The target was a protein from Pseudomonadota that contains an adenylate/guanylate cyclase domain, and the sequence used may represent just one domain of it. Its site combined a helical surface, largely hydrophobic, with neighbouring strands and loops that offered backbone groups for hydrogen bonding.

Target sequence: MRGFSNLSRSMTPTAMIELLAAYHALVVPIIRAHGGSVDKFLGDGILTSFGAVEPSTTYARDALESAVVIAQATQEWRAHRLDLGMTAPDIGMGLASGRILFGAIGIEDRLEYTVLGDAVNLAAKLEKQTKAEQVRGLTTAETYVLAYEQGFKHPLDVRPARRIAGIDGEFDLMVIA

The starting design was a three-helix minibinder of 71 residues: QNFPYVLTRREARSMASGAITLYGIEDERIRRAIKRETERRIDEHIRRHGTIENGEFYQALADAMEEVLNQ

Predicted structure:
């Protein structure tokens, strides 16, 4: 979710929790239904992975299909809340593929499970890039090709030769929504 | 429509940490107090009932925040 941290500073704890509860209840089941894992909650964001916790030969297809469904569901959710005069935060998504690490990192009296890797960083930066591209979700052409080879059939618009803030070079980006 | 789902202890703790950070309380002692109280309530619920669902998690978080912030 974008812009939520500024909004949350003016909200009661109950109002903030209600909004987060609604958002998570919409997104988490979709991720899990497509074989995804929620690896970390990042305040107003969710880090997920496909084909890493449970190996899969269709992980890129599953991830991209999940992202398309989430984009539709969150758009409808946002429209419904606006019709009721309720808080309706904007939602962005970024998707990348690559090698990632699984591990548990303990801090004092607890363990924190986390996911590390270049694909994680790229996905986060793609999510932030959605505002600059005025879209709701982005992935790379590399990820799209992989998903297509795994059975993903939904055509995506291309944004060629884009620079992503914080990353050297240019990327052909695919618009998820 | 809200769809109930079960959370692992790890997931519930990650959700609590994220929500507390997002709320933006500047005082680190208050953030730590909320986090400790939320985790205590989550752990107790799981110990008594075996699992924790999303609604039960959010209730635990709300109760912990109210308790600490109203002290």
């Amino acid at each position: 979710m974008r812009g939520f941290s500024n909004l949350s500073r003016s909200m009661t704890p109950t109002a903030m929790i209600e909004l987060l509860a609604a958002y998570h209840a919409l997104v988490v089941p979709i991720i899990r239904a497509h074989g995804g894992s929620v690896d970390k909650f990042l305040g107003d964001g969710i880090l997920t992975s496909f084909g890493a916790v449970e190996p899969s030969t269709t992980y890129a297809r599953d991830a991209l299909e999940s992202a398309v469904v989430i984009a539709q569901a969150t758009q409808e959710w946002r429209a419904h809340r606006l019709d009721l005069g309720m808080t309706a935060p904007d939602i962005g998504m970024g998707l990348a593929s690559g090698r990632i690490l699984f591990g548990a990192i303990g801090i004092e009296d607890r363990l924190e499970y986390t996911v590390l890797g270049d694909a994680v960083n790229l996905a986060a930066k793609l999510e932030k890039q959605t505002k600059a591209e005025q879209v709701r979700g982005l992935t790379t052409a590399e990820t799209y090709v992989l998903a297509y080879e795994q059975g993903f059939k939904h055509p995506l618009d291309v944004r060629p030769a884009r620079r992503i803030a914080g990353i050297d070079g240019e990327f052909d980006l695919m618009v998820i929504a | 429509q809200n769809f109930p789902y079960v959370l692992t202890r790890r997931e519930a703790r990650s959700m609590a940490s994220g929500a507390i950070t997002l709320y933006g309380i500047e005082d680190e002692r208050i953030r730590r107090a909320i986090k400790r109280e939320t985790e205590r309530r989550i752990d107790e619920h799981i110990r008594r009932h075996g699992t924790i669902e999303n609604g039960e998690f959010y209730q635990a978080l709300a109760d912990a925040m109210e308790e600490v912030l109203n002290q």

Every structure and outcome here was computed, not measured, so any of them may be mistaken. Each mutant was made by changing the binder, always beginning from the best design so far, and was then compared with that design.

## Mutant 1: positions 19 and 23

We begin in helix 1 with p.Ala19Gln + p.Tyr23Trp. Ala19 grazed target Met16 and Leu20, while Tyr23 lay against target Thr12, Pro13 and Met16 and hydrogen-bonded to the backbone of target Met11.

The pair was predicted to destabilize the complex and was dropped. The binder could not be placed reliably. Both side chains grew, so crowding was plausible, as was loss of the tyrosine's hydrogen bond, but neither mutation could be singled out.

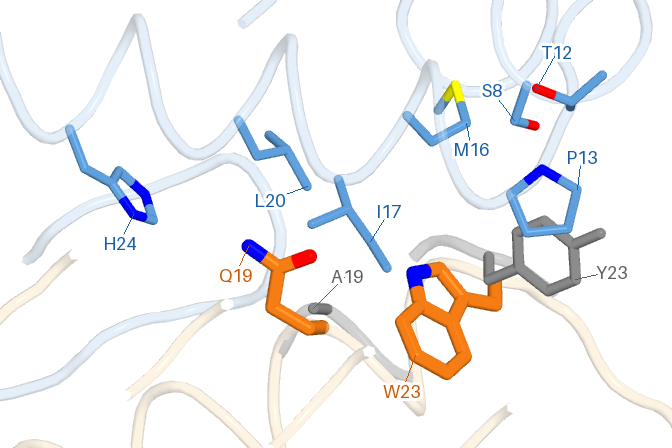
The p.Ala19Gln + p.Tyr23Trp sites near target Pro13, Met16 and Leu20, with old side chains gray, new ones orange and target residues blue. The close-ups each come from a single predicted structure, whose polar contacts are dashed; only those that persist from model to model count as bonds in the text.

## Mutant 2: position 6

In the loop before helix 1, Val6 made a backbone hydrogen bond to target Arg32. Here the mutation was p.Val6Pro.

By the score, the mutant was about level with the starting design, and valine stayed. Its placement on the target was uncertain, leaving the fate of that bond unknown.

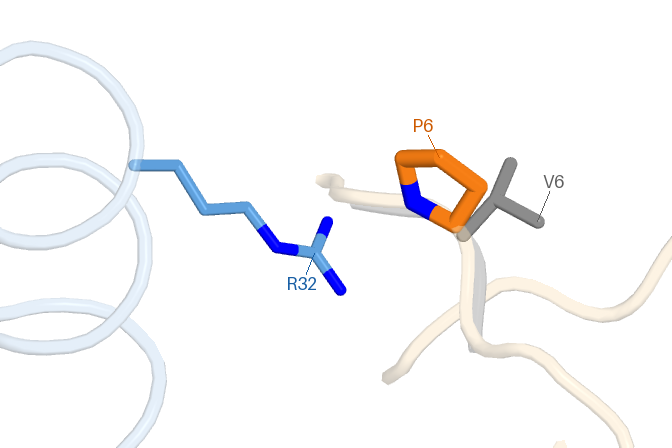
Binder p.Val6Pro beside target Arg32.

## Mutant 3: position 58

Over in helix 3, p.Tyr58Ile replaced a tyrosine that rested on target Ile17, Leu20 and Ala21 and hydrogen-bonded to target His24.

This was a poorer predicted binder and was set aside. No dependable arrangement of the complex emerged. Isoleucine is hydrophobic, but it probably could not replace the reach of the ring and its hydroxyl.

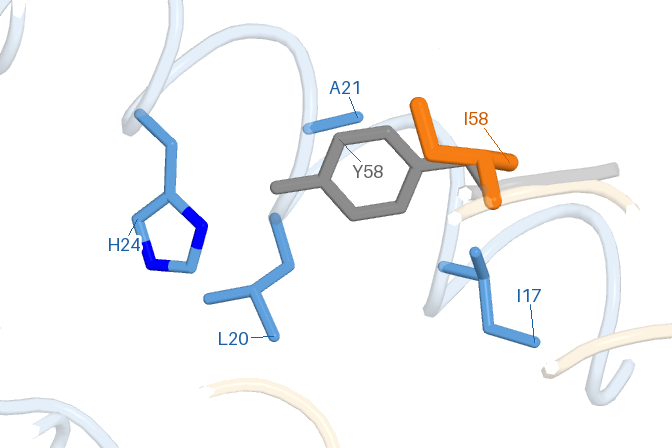
Binder p.Tyr58Ile with target Ile17, Leu20, Ala21 and His24.

## Mutant 4: position 58

The same tyrosine, with its hydrophobic contacts and its bond to target His24, was next changed by p.Tyr58Glu.

Glutamate was inferior by the score, so tyrosine remained. The binding geometry was again unresolved, though a charge would likely be costly on this greasy patch. Together, the two substitutions suggested that neither hydrophobicity nor a polar tip was enough alone.

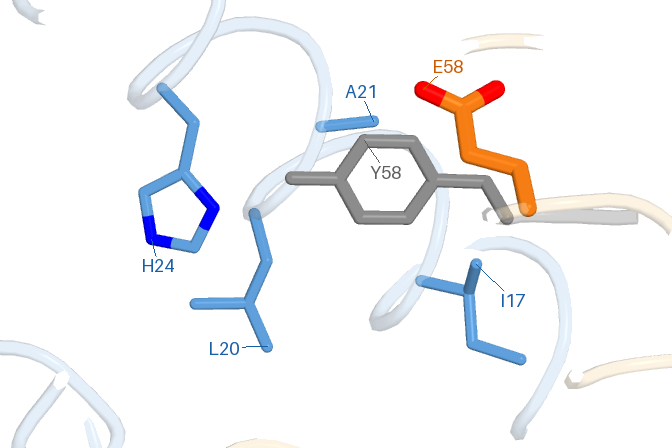
Target Ile17, Leu20, Ala21 and His24 around binder p.Tyr58Glu.

## Mutant 5: position 35

Lys35, in helix 2, held its positive charge near another, that of target Arg110. The mutation p.Lys35Met made the binder's side chain neutral.

Predicted stability hardly moved, and the mutation was not kept. Met35 had no lasting partner on the target. Binder Tyr23 lost its bond to target Met11, and binder Met65 lost touch with target Pro13 and Met16. Perhaps the repulsion was minor, or these losses offset its relief.

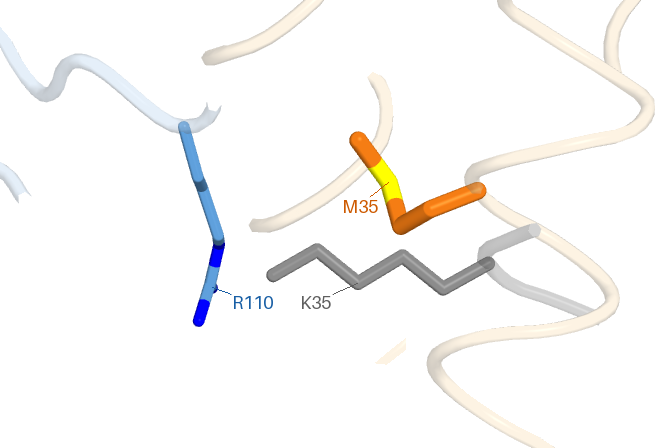
Binder p.Lys35Met and target Arg110.

## Mutant 6: position 61

Back in helix 3, p.Leu61Asn changed a leucine that leaned on target Ile17.

The mutation was predicted to destabilize the complex and was discarded. There was no trustworthy model of the new contacts, but a shorter, polar amide would be expected to cover an isoleucine less well, and asparagine is also less at home in a helix.

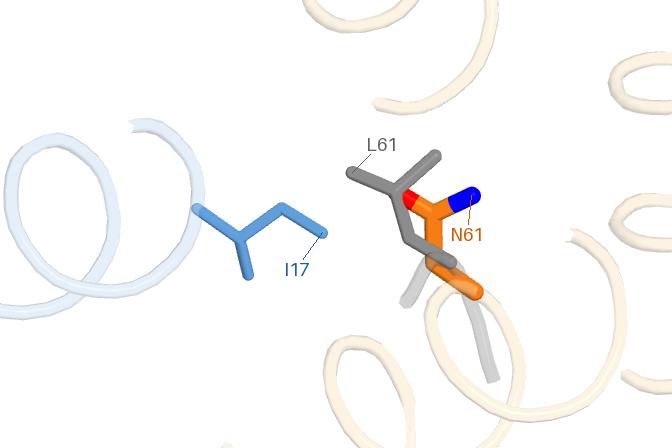
Binder p.Leu61Asn next to target Ile17.

## Mutant 7: positions 15 and 23

Next came p.Met15Tyr + p.Tyr23Trp, both in helix 1. Met15 touched target His24 and Phe41, and Tyr23 engaged target Met11, Thr12, Pro13 and Met16.

The result was a poorer predicted binder, so the starting design stood. Where the mutant sat was unclear. The larger aromatic groups may have fitted badly, although tryptophan had now appeared twice with a companion mutation and could not be blamed alone.

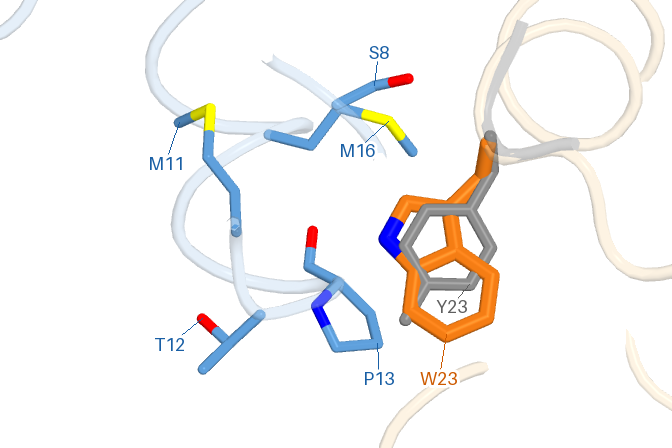
The p.Tyr23Trp mutation near target Met11, Thr12, Pro13 and Met16.

## Mutant 8: position 13

With p.Arg13Lys, one positive residue replaced another at a helix 1 position that had no persistent target contact.

The score did not separate the two designs, and arginine was retained. Lys13 found no regular partner either. Binder Tyr23 lost its bond to target Met11, and binder Tyr58 and Met65 lost contact with target Leu20 and Met16, respectively, apparently at little cost.

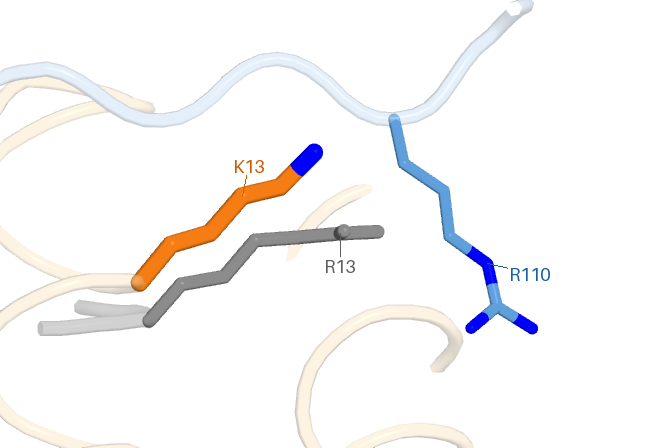
Binder p.Arg13Lys shown with target Arg110.

## Mutant 9: position 15

The mutation p.Met15Ile put a branched side chain in place of the flexible helix 1 methionine that lay against target His24 and Phe41.

It was predicted to stabilize the complex, and this became the best design so far. Ile15 kept both partners. Binder Glu11 gained contact with target Phe41, and binder Ala62 with target Ile17, while binder Tyr58 lost target Leu20. A more compact hydrophobic residue may have let the helices settle more snugly.

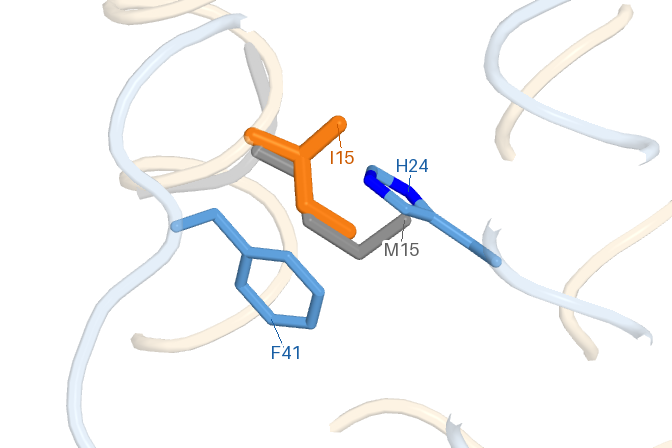
Binder p.Met15Ile with target His24 and Phe41.

## Mutant 10: position 15

That new isoleucine, touching target His24 and Phe41, was then changed by p.Ile15Tyr.

Tyrosine was far inferior by the score, and Ile15 stayed. No convincing bound arrangement was found. This time tyrosine was tested alone, and the likely reading was that a space suited to methionine or isoleucine could not take a bulky, rigid ring.

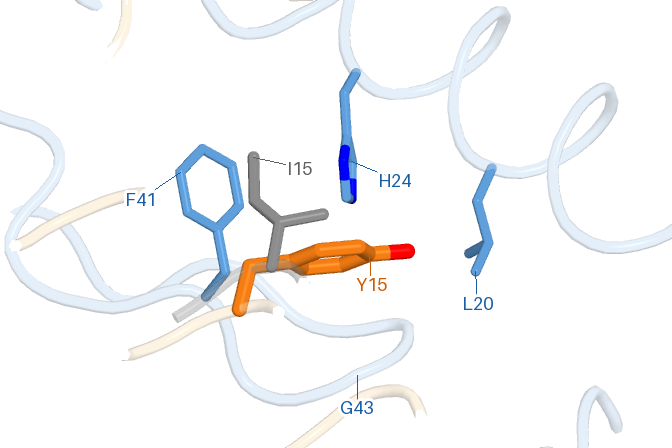
Binder p.Ile15Tyr among target Leu20, His24, Phe41 and Gly43.

## Mutant 11: position 54

Asn54, early in helix 3, only brushed target Ala25. The mutation here was p.Asn54Ile.

It gave a much poorer predicted binder and was rejected. The mutant's position on the target was uncertain, and so faint an original contact did not explain the drop. Asparagine often supports the start of a helix, so the cost may have been to the binder's own shape.

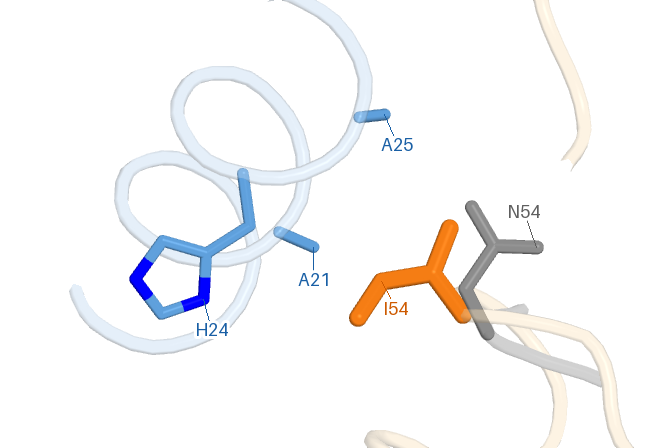
Binder p.Asn54Ile near target Ala21, His24 and Ala25.

## Mutant 12: position 22

In helix 1, p.Leu22Ala shortened a side chain nestled among target Phe4, Leu20, Gly43 and Asp44.

The complex was predicted to be about as stable as before, and leucine was kept. Ala22 still reached target Phe4 and Gly43 and made a backbone hydrogen bond to target Ser8. Binder Asn2, Glu11 and Ile15 lost contact with target Ala25, Phe41 and His24, respectively, but binder Glu66 met target Pro13 and bonded to the backbone of target Thr14. The gains may have balanced the losses.

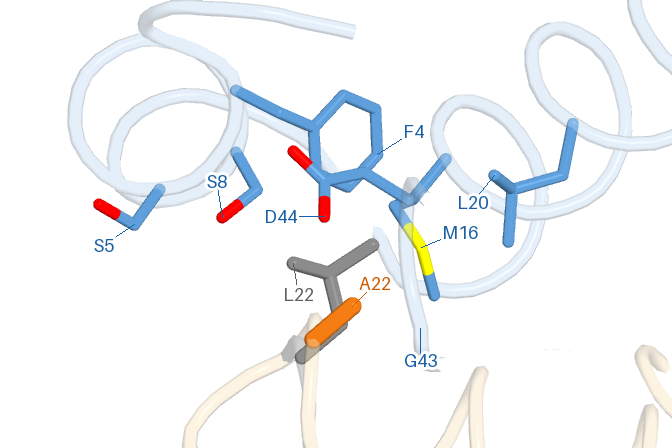
Binder p.Leu22Ala with target Phe4, Ser8, Leu20, Gly43 and Asp44.

## Mutant 13: position 62

The mutation p.Ala62Phe enlarged a helix 3 residue that sat against target Ile17.

It was predicted to destabilize the complex severely and went no further. The new contacts could not be read with confidence. If a methyl group already reached the target, there was probably no room for a phenyl ring.

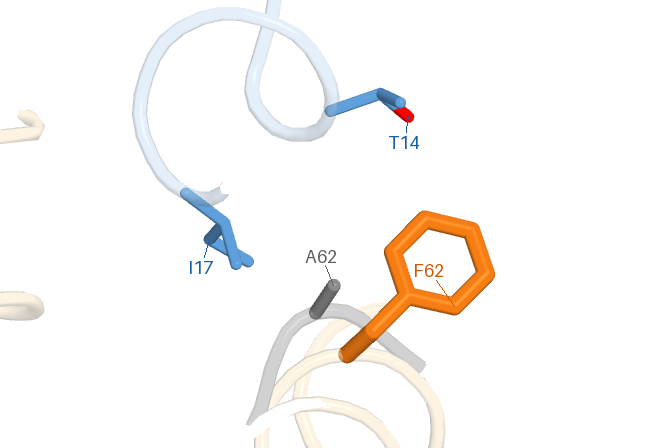
Binder p.Ala62Phe beside target Thr14 and Ile17.

## Mutant 14: positions 21 and 51

Then came p.Thr21Asn + p.Thr51Val, in helix 1 and the loop before helix 3. Neither threonine touched the target consistently.

The pair was superior by the score, and both mutations joined Ile15 in the best design so far. The new residues also lacked regular target contacts. Elsewhere, binder Glu66 gained target Pro13 and a bond to the backbone of target Thr14, while binder Ile15 lost target His24. The benefit was presumably indirect and could not be assigned to either mutation.

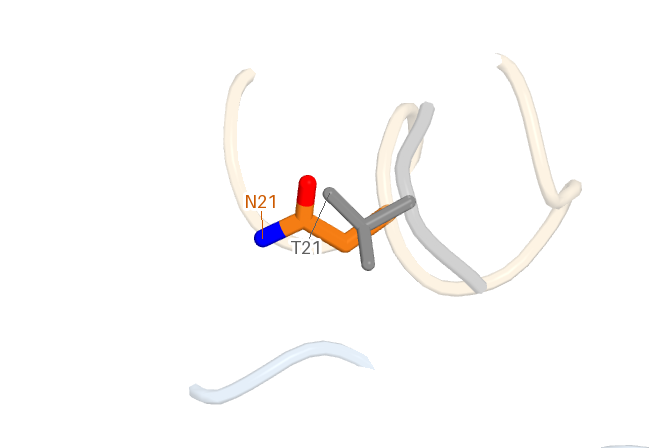
Binder p.Thr21Asn, with no target residue near enough to draw.

## Mutant 15: positions 22 and 54

This mutant combined p.Leu22Lys + p.Asn54Leu. Leu22 now touched target Phe4, Met16, Gly43 and Asp44, with a backbone bond to target Ser8, and Asn54 skimmed target Ala25.

A far poorer predicted binder resulted, and neither mutation was kept. It had no well-defined place on the target. Lysine may have been unwelcome among hydrophobic neighbours, but replacing Asn54 had already been costly by itself and might have accounted for the result.

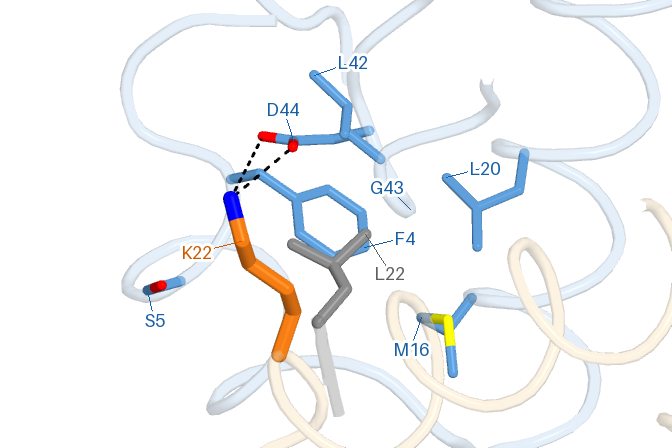
The p.Leu22Lys mutation among target Phe4, Met16, Gly43 and Asp44.

## Mutant 16: position 19

Within helix 1, p.Ala19Pro changed a residue in glancing contact with target Met16, Ile17, Leu20 and Gly43.

By the score, this mutant was greatly inferior, so alanine remained. No reliable complex was obtained. Proline lacks the backbone hydrogen that a helix needs, and it probably distorted this one between binder Ile15 and Leu22.

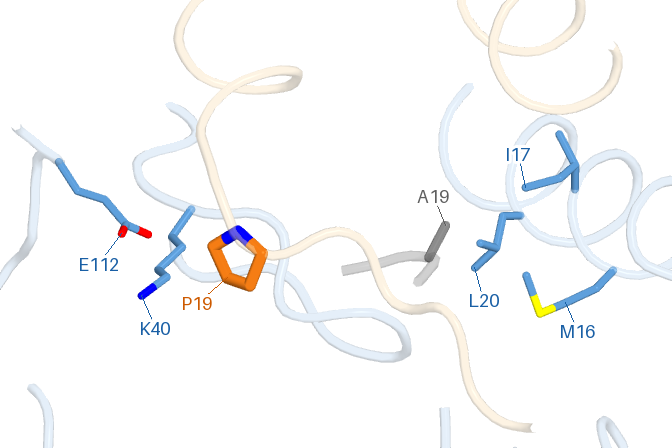
Binder p.Ala19Pro, overlaid on the earlier design's pose, near target Met16, Ile17 and Leu20.

## Mutant 17: position 62

The helix 3 alanine facing target Ile17 was changed again, by p.Ala62Gln.

Glutamine was predicted to destabilize the complex and was not adopted. It touched both Thr14 and Ile17 of the target, and binder Ile15 regained target His24. However, binder Glu66 lost target Pro13 and its bond to target Thr14. As with phenylalanine, though less drastically, extra bulk may have held the helix away.

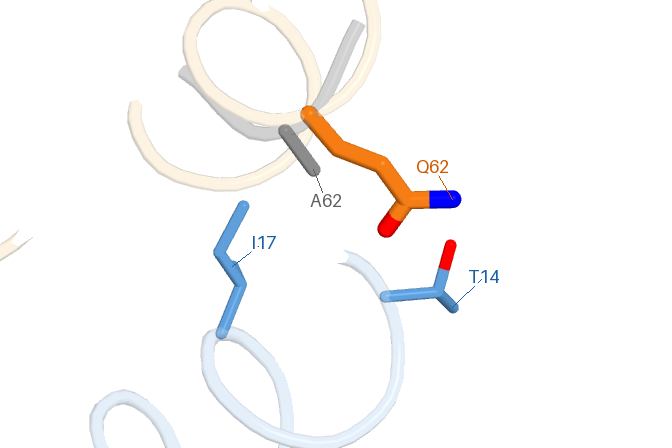
Target Thr14 and Ile17 alongside binder p.Ala62Gln.

## Mutant 18: position 6

The loop mutation p.Val6Pro returned, now in a binder carrying Ile15, Asn21 and Val51. Val6 still made its backbone hydrogen bond to target Arg32.

This time it gave a far better predicted binder and was kept. Pro6 preserved the bond, so the contacts did not explain the gain. Proline may have stiffened the loop in a useful shape, but since it had made little difference in the starting design, any such benefit seemed to depend on the intervening mutations.

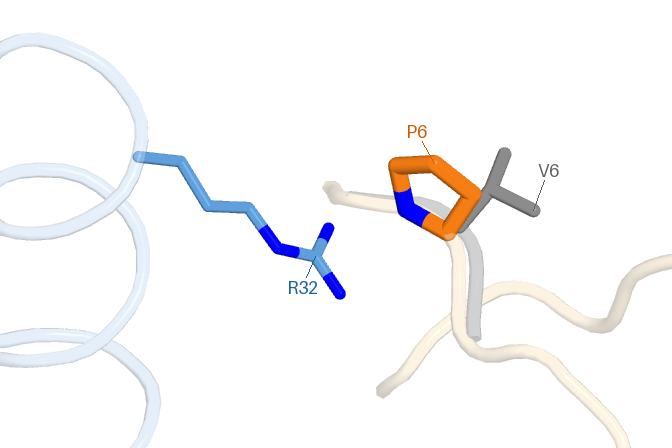
Target Arg32 with binder p.Val6Pro.

## The design and its lessons

The best design overall carried p.Val6Pro + p.Met15Ile + p.Thr21Asn + p.Thr51Val. It was a far better predicted binder than the starting design, with a confidently modelled interface.

Final sequence: QNFPYPLTRREARSIASGAINLYGIEDERIRRAIKRETERRIDEHIRRHGVIENGEFYQALADAMEEVLNQ

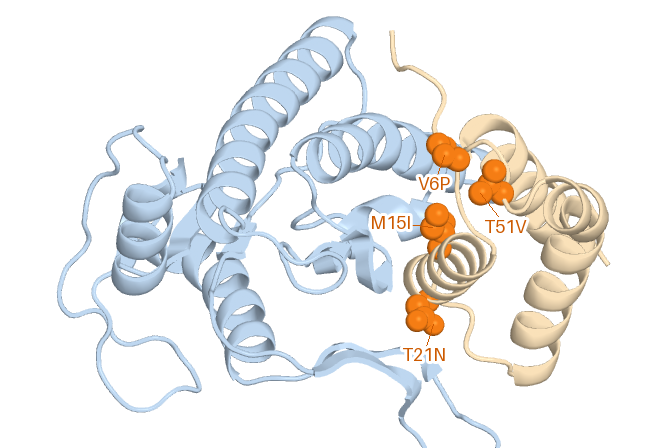
The whole final complex, with the target pale blue, the binder pale orange and side chains that differ from the start as orange spheres.

So what did this target want? Along its strands, the modelled interface used polar groups. Binder Arg10 hydrogen-bonded to the backbone of target Val38 and Asp39, and binder Ser14 to that of target Phe41. Nearby, binder Glu11 formed a salt bridge with target Arg32. None of these binder positions was varied. Beside them, the predictions favored a compact hydrophobic isoleucine at binder position 15 and, once the other retained mutations were present, proline at 6.

On the target's helical surface, the predictions favored binder Tyr58, offering a ring and a hydrogen bond to target His24, with hydrophobic Leu61 and small Ala62 against target Ile17. Binder Tyr23, Met65, Glu66 and Leu69 surrounded target Pro13, though their separate contributions were not tested. Binder Leu22 tolerated alanine despite its broad contacts, while Asn21 and Val51 helped as a pair from outside the interface.

The predictions argued against a bulky ring at binder position 15, larger residues at 62, glutamate or isoleucine at 58, a polar amide at 61, proline at 19 and hydrophobic replacements for Asn54. They favored side chains that fitted the available space and preserved the binder's shape.